Scientist: The target is a Nudix hydrolase domain-containing protein from the Microgenomates group: MSEDLLTIDVKGENLQVGAKLLAVNEEGKYLLIRKNPEKYPNQADTWDIPGGRWTPGREHIPDTIKRELEEESGLEIISKPEFIAKQKFPNTNENNVQVVRLTYRAKVNGQLNLNDEHLEAIWVTLDQMKDMDNLDPQVKELLDQGLMK

The starting design is a 69-residue minibinder: QGRSVRIDPDAPNEPVYDPRDDEDPNVVVPRQRRRAYVDGVLEPTLVTYVIRVDPDTGDATATAELRIL

This is the structural model for those sequences.
């Protein structure tokens, strides 16, 4: 006779979950950010969307997205975040842990104010993204699948 | 009264093939044999990692589902 099923919120050492935002301004452009290579020399130098790690059970994921956007860019979310995609990474991270990214879309406003962890931020159209050489692979996948419309 | 559960992060995992895990879109890591402390006692368990998203609210859960062997 089997034991009861136990359910717990995951910890980062067992599953890494990223919460990411397709932040759209009033012109319909998307925010891309690039980490400062002097501070992060061992990370890929790509254009990515804002976001960070989500801690299940300690924070609701829309609150994680709001906080990460404000911390990284100084911008505010002004619409209800819409869930866009769940992407399971094909490879594990440096600790041999599966990585999953949850991506949302929301309208944002405010004055862009990067902290010193980021070298640069740009606002781009979808057509401009299609032409980029160094777009984050997960963002590129969403673009190719037509999920960013 | 609640149960204290902690998966041992340093123990090796041993995948256990079950085609039902491939059929469930919420399963992000198929079941694995892993040790876990359950109320302080180290137990062999089967663990599946699951992410569910509520499309209406955008809220989500990410859980480990364990069965003591």
């Amino acid at each position: 006779m089997s034991e009861d099923l136990l359910t717990i919120d995951v910890k980062g050492e067992n599953l890494q979950v990223g919460a990411k935002l397709l932040a759209v301004n009033e012109e319909g452009k998307y925010l891309l950010i690039r980490k400062n290579p002097e501070k992060y020399p061992n990370q890929a130098d790509t254009w990515d969307i804002p976001g960070g790690r989500w801690t299940p059970g300690r924070e609701h994921i829309p609150d994680t997205i709001k906080r990460e956007l404000e911390e990284e860019s100084g911008l505010e979310i002004i619409s209800k975040p819409e869930f866009i995609a769940k992407q399971k990474f094909p490879n594990t991270n440096e600790n041999n842990v599966q990585v999953v990214r949850l991506t949302y879309r929301a309208k944002v406003n405010g004055q862009l104010n990067l902290n010193d962890e980021h070298l640069e931020a740009i606002w781009v159209t979808l057509d401009q993204m299609k032409d980029m050489d160094n777009l984050d692979p997960q963002v590129k996948e969403l673009l190719d699948q037509g999920l960013m419309k | 009264q609640g149960r204290s559960v902690r998966i041992d992060p340093d123990a090796p995992n041993e995948p256990v093939y079950d085609p039902r895990d491939d059929e469930d879109p919420n399963v992000v890591v198929p079941r694995q044999r892993r040790r876990a402390y359950v109320d302080g006692v180290l137990e062999p368990t089967l663990v599946t990692y699951v992410i569910r998203v509520d499309p209406d609210t955008g809220d989500a859960t990410a859980t480990a589902e364990l069965r003591i062997l």

How does it sit?

Colleague: Its fourth strand pairs with the target's backbone at Leu6, Ile8 and Val10, while its second and third strands lie against target Phe83, Lys86, Val100 and Leu102. All structures and effects here come from computation, not measurement. Each mutant is built on and compared with the incumbent, the best design so far.

Scientist: Binder Val53 rests on target Phe83. What does V53W do?

Colleague: Predicted binding is weaker. Tryptophan also reaches target Lys86 and Leu102, but the hydrogen bonds to Lys86 rearrange, so its bulk may displace its neighbors.

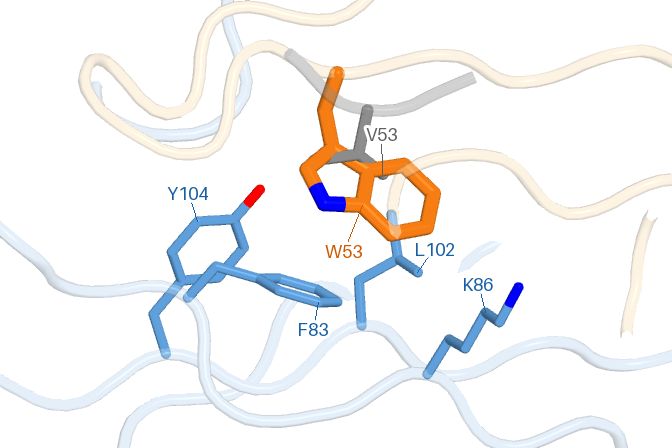
V53W near target Phe83, Lys86 and Leu102, with the old side chain gray, the new one orange and target residues blue. Each close-up shows one of several predicted models, with close polar atoms joined by dashes; some don't hold up in repeat predictions, and the text doesn't count them.

Scientist: And V28E with E65R?

Colleague: Binder Val28 packs against target Lys86 and Val100; Glu65 grazes target Leu5 to Thr7. The pair is a large predicted loss. Glu28 forms a salt bridge with Lys86 but leaves Val100, perhaps a poor trade for nonpolar packing, though Arg65 may contribute.

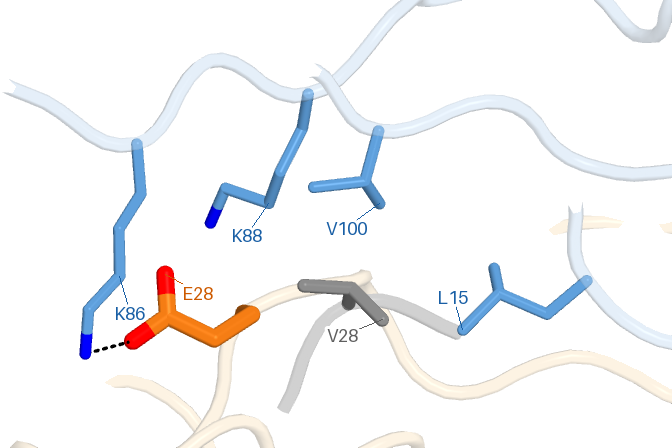
V28E near target Lys86, Lys88 and Val100.

Scientist: What about A64L with I68V?

Colleague: Binder Ala64 pairs with and packs against target Ile8, and Ile68 contacts target Leu6. This mutant is expected to be a much weaker binder, with no reliable placement. Leucine may crowd the paired strands.

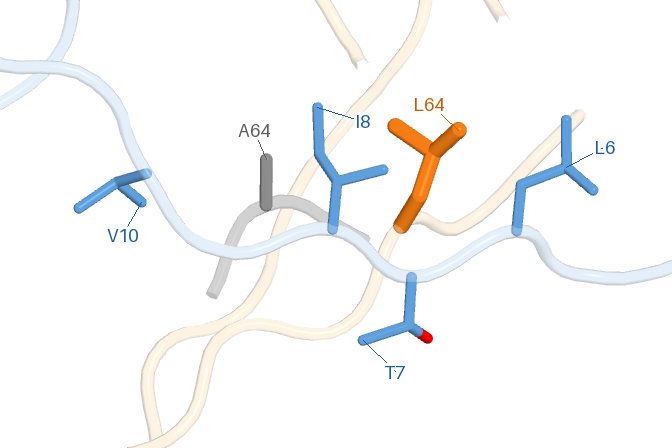
A64L overlaid on the earlier pose, near target Ile8 and Val10.

Scientist: How does A62L with E65T fare?

Colleague: Binder Ala62 nestles among target Val10, Trp54 and Pro56, while Glu65 is peripheral. The mutant badly underperforms in silico, and its position is uncertain. That recess may be too shallow for leucine, although neither mutation is isolated.

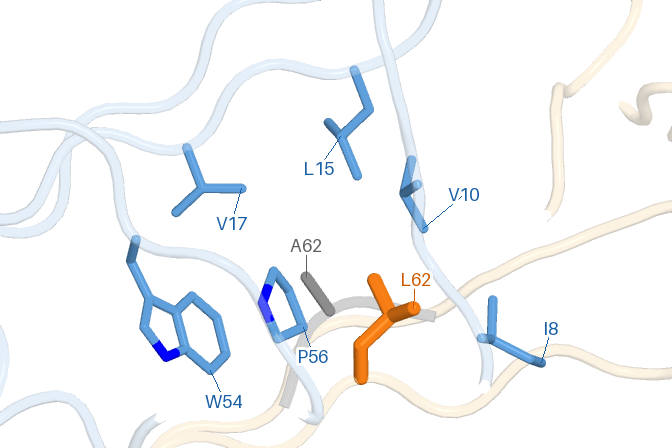
A62L among target Val10, Trp54 and Pro56.

Scientist: Next, R34Y with I51Y?

Colleague: Binder Arg34 skims target Asn14, and Ile51 lies against target Lys86, Val100 and Leu102. The combination is computed to be very unfavorable and yields no trustworthy complex. A rigid ring at 51 could overfill that patch.

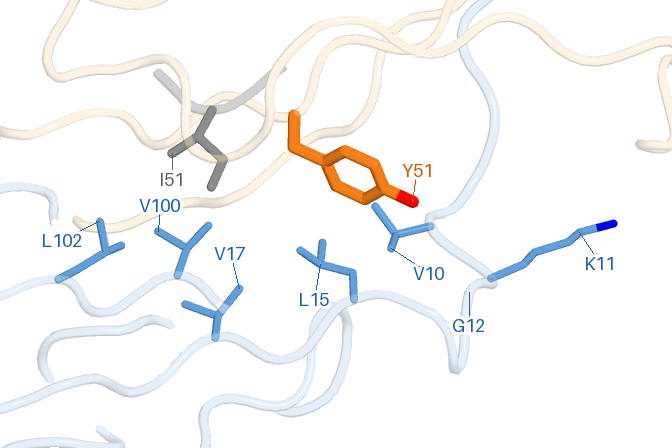
I51Y near target Leu15, Val100 and Leu102.

Scientist: Binder Pro25 makes a backbone hydrogen bond to target Lys86. What if P25E accompanies A64V, beside target Ile8?

Colleague: Predicted binding is far weaker, with no settled arrangement. Both mutants that enlarge position 64 suffer, suggesting limited room, but each carries another mutation.

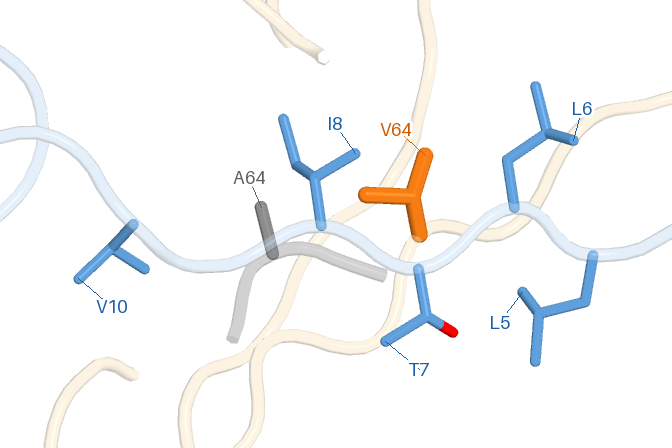
A64V overlaid on the earlier pose, near target Thr7 and Ile8.

Scientist: And A64G alone, at that same contact with target Ile8?

Colleague: It is a predicted gain and becomes the incumbent. Glycine gives up side-chain packing but keeps the backbone bond. Binder Asp24 and Val27 take over hydrogen bonding to target Lys86, and Pro30 meets target Gln98. Removing the methyl may let the strands settle together better.

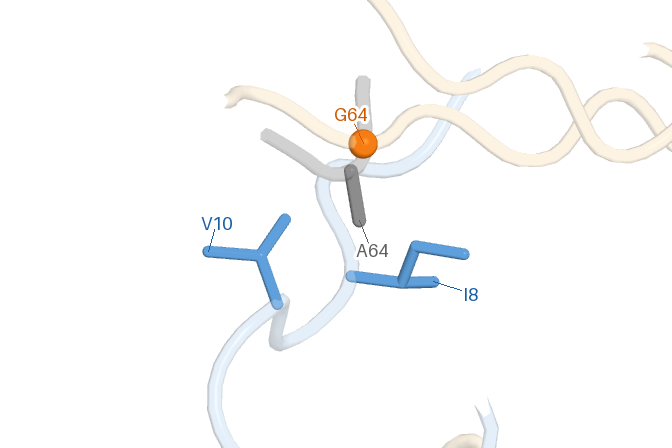
A64G beside target Ile8 and Val10.

Scientist: What comes of A60Y with L66F?

Colleague: Binder Ala60 touches target Trp54 and Ile61; Leu66 pairs with target Leu6 and packs against Ile8. The mutant underperforms severely in silico, without a dependable pose. Either ring might push the fourth strand away.

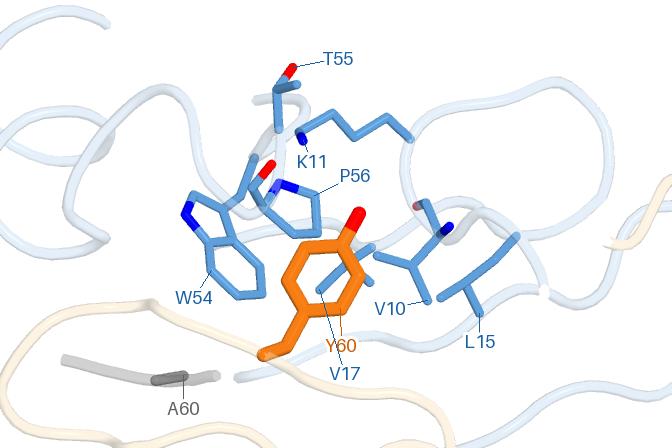
A60Y overlaid on the earlier pose, near target Trp54 and Pro56.

Scientist: And A60N alone, against the same target Trp54 and Ile61?

Colleague: That is a large predicted loss, and the docking is uncertain. Asparagine is larger and polar, which probably suits a snug, nonpolar site poorly.

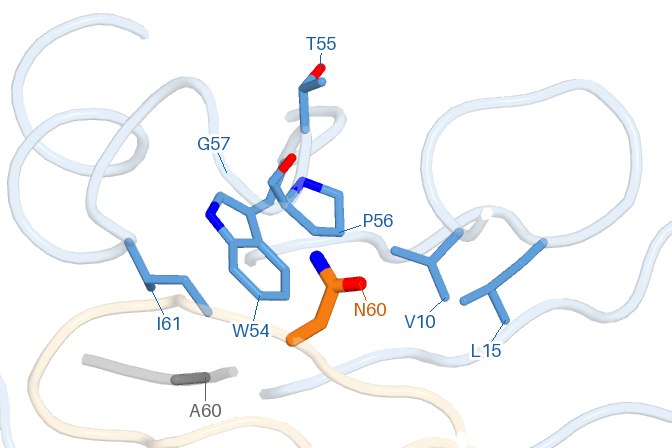
A60N overlaid on the earlier pose, near target Trp54 and Ile61.

Scientist: Binder Val38 leans on target Leu6. How about V38Y?

Colleague: It is expected to be a far weaker binder, with no convincing placement. Tyrosine may obstruct the target's N-terminal stretch or disturb the binder's own sheet.

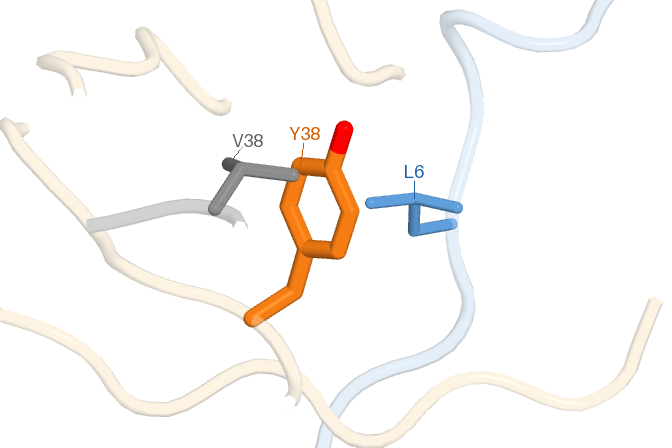
V38Y overlaid on the earlier pose, beside target Leu6.

Scientist: What do D10S and I68V do together?

Colleague: Binder Asp10 brushes target Asn96, and Ile68 now packs and pairs with target Asp4. Predicted binding is essentially unchanged, so the incumbent stays. Val68 loosens from Asp4 while binder Arg3 gains a salt bridge to it, possibly compensating. This also points toward Leu64 as the difficulty in the earlier I68V mutant.

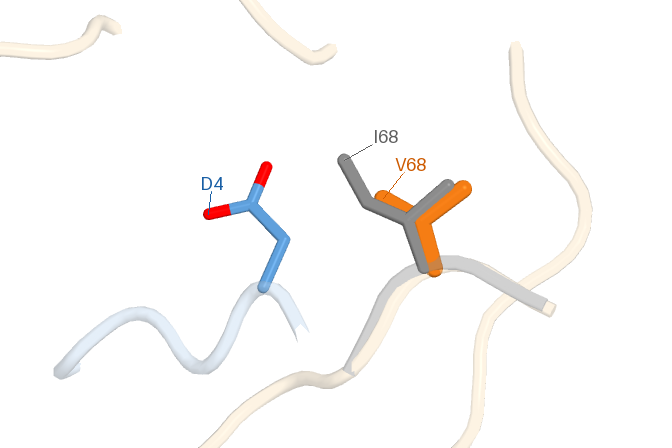
I68V beside target Asp4.

Scientist: Then P25N with D59E?

Colleague: Binder Pro25 now only skims target Phe83 and Lys86. Asp59 hydrogen-bonds to target His60 and the Ile61 backbone, and packs against Pro62. The pair is computed to be strongly unfavorable, leaving the pose unresolved. Glutamate may overshoot those bonds, or losing proline may loosen the binder's loop.

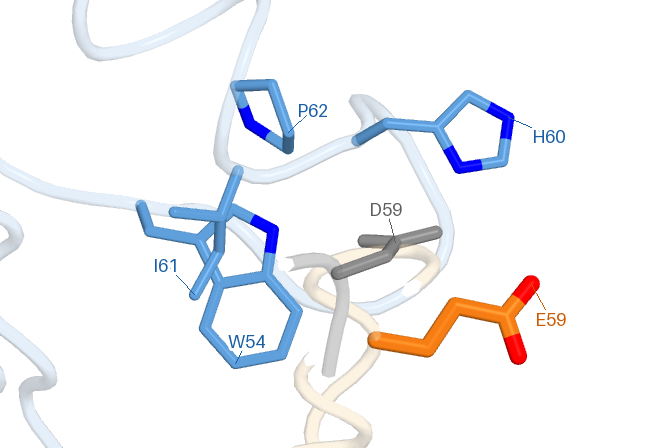
D59E overlaid on the earlier pose, near target His60, Ile61 and Pro62.

Scientist: And N13L with V38F?

Colleague: Binder Asn13 contacts target Asn91, and Val38 contacts target Leu6. Predicted binding is much weaker, with no credible complex. The resemblance to V38Y suggests trouble with rings at 38, though Leu13 could matter too.

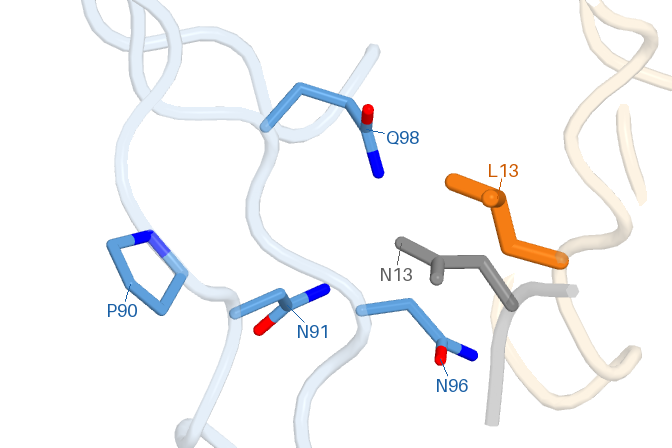
N13L near target Asn91, Asn96 and Gln98.

Scientist: How about D22E with Y49F?

Colleague: Binder Asp22 just reaches target Lys86, and Tyr49 covers target Ile8, Val10 and Leu15. The mutant ties with the incumbent in silico and is not kept. Phe49 preserves that packing, so the hydroxyl seems dispensable. Glu22 forms salt bridges with target Lys86 and Lys88, perhaps offset by packing lost elsewhere.

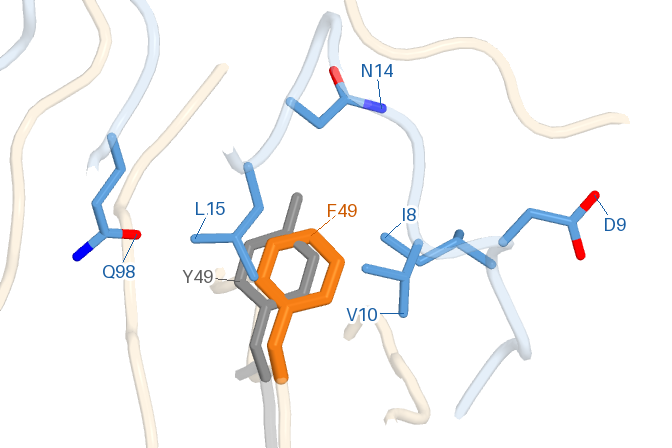
Y49F near target Ile8, Val10 and Leu15.

Scientist: What about N13Y, by target Asn91, with A60V, by target Trp54 and Ile61?

Colleague: That is a predicted loss. Tyr13 adds target Thr92 and Gln98, and Val60 reaches target Leu102, but binder Asp59 loses its hold on target Ile61 and Pro62. Extra bulk at 60 may dislodge its neighbor, consistent with the other mutants there.

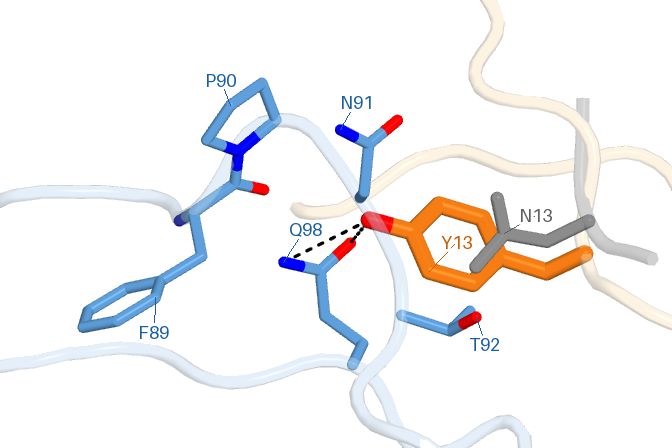
N13Y near target Asn91, Thr92 and Gln98.

Scientist: And P9Q with P30V?

Colleague: Binder Pro9 makes a backbone hydrogen bond to target Asn96, and Pro30 rests on target Gln98. This mutant is expected to be a stronger binder and becomes the incumbent. Gln9 packs against target Glu13 and hydrogen-bonds to Asn14, Val30 adds target Leu15, and binder Asn13 engages target Asn96. Replacing prolines frees the backbone, which may help, but the credit cannot be divided.

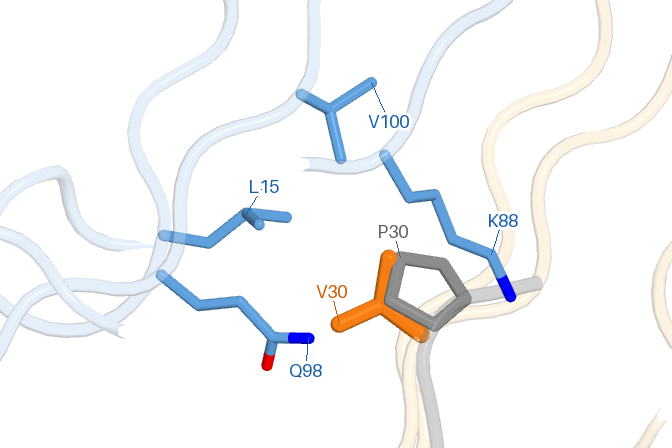
P30V near target Leu15 and Gln98.

Scientist: What follows from V30A with E65T?

Colleague: Binder Val30 sits against target Leu15 and Gln98, and Glu65 now against target Leu5. The pair outperforms in silico, and both mutations are carried forward. Each new side chain makes only light contact, but binder Arg31 gains a backbone hydrogen bond to target Gln98, and Arg67 packs against Leu5. Alanine may allow a closer approach, and threonine generally suits strands. The earlier A62L and E65T loss now looks more attributable to Leu62.

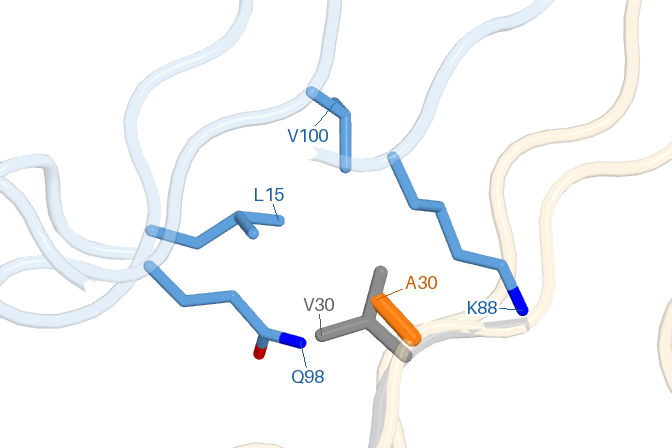
V30A near target Leu15, Gln98 and Val100.

Scientist: Now D22N with Q32R?

Colleague: Binder Asp22 forms a salt bridge with target Lys88; Gln32 hydrogen-bonds to target Gln98 and the Asn14 backbone. The change is computed to be unfavorable. Neutral Asn22 loses the bridge, Arg32 keeps only Gln98, and binder Asn13 loses contacts with target Asn14 and Asn96. Either disruption could account for it.

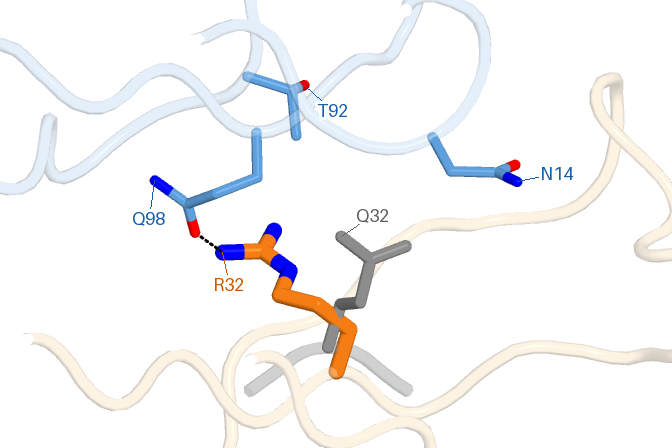
Q32R near target Asn14, Thr92 and Gln98.

Scientist: Binder Leu66 pairs with target Leu6 and packs against Ile8. What does L66I do?

Colleague: Predicted binding holds about level, so leucine stays. Isoleucine retains both interactions and adds packing against Leu6, suggesting either aliphatic shape fits.

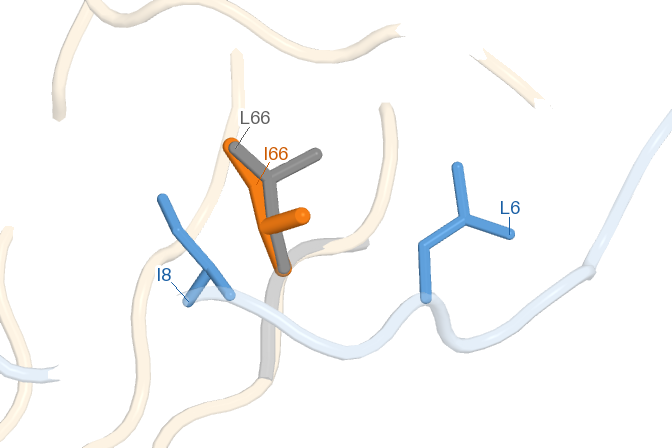
L66I beside target Leu6 and Ile8.

Scientist: Which design comes out best overall?

Colleague: The one carrying P9Q, P30A, A64G and E65T. Its predicted binding is far stronger than the starting design's, and its interface is confidently modelled. Its sequence is: QGRSVRIDQDAPNEPVYDPRDDEDPNVVVARQRRRAYVDGVLEPTLVTYVIRVDPDTGDATATGTLRIL

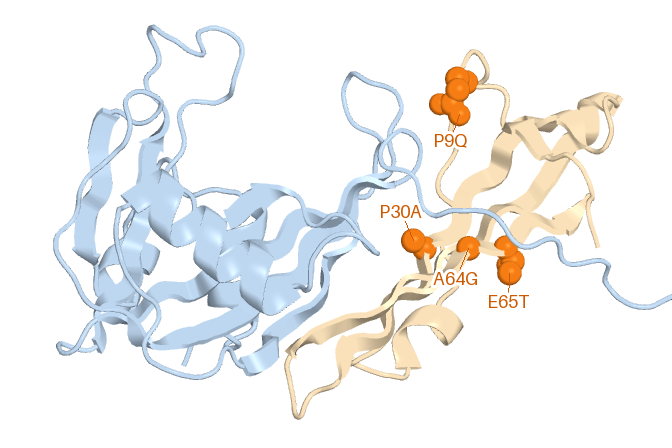
The final complex, with the target pale blue, the binder pale orange and side chains that differ from the start as orange spheres.

Scientist: So what does this target want from a binder?

Colleague: The predictions favor a close-fitting strand along target Leu6 to Val10, with glycine at binder position 64, alanine at 60 and 62, and leucine or isoleucine at 66. They favor nonpolar packing around it: tyrosine or phenylalanine at 49 over target Ile8, Val10 and Leu15, and the aliphatic residues at 28, 38, 51 and 53 left as they are.

The preferred polar contacts are binder Asp59 with target His60 and Ile61, an acid at 22 facing target Lys88, and Gln9, Asn13 and Gln32 around target Asn14, Asn96 and Gln98. Alanine at 30 and threonine at 65 accompany these, though much of this evidence comes from paired mutations. The predictions argue against enlarging 60, 62 or 64 and against aromatic rings at 38, 53 and probably 51, since added contacts seem to help little when they disturb the fit.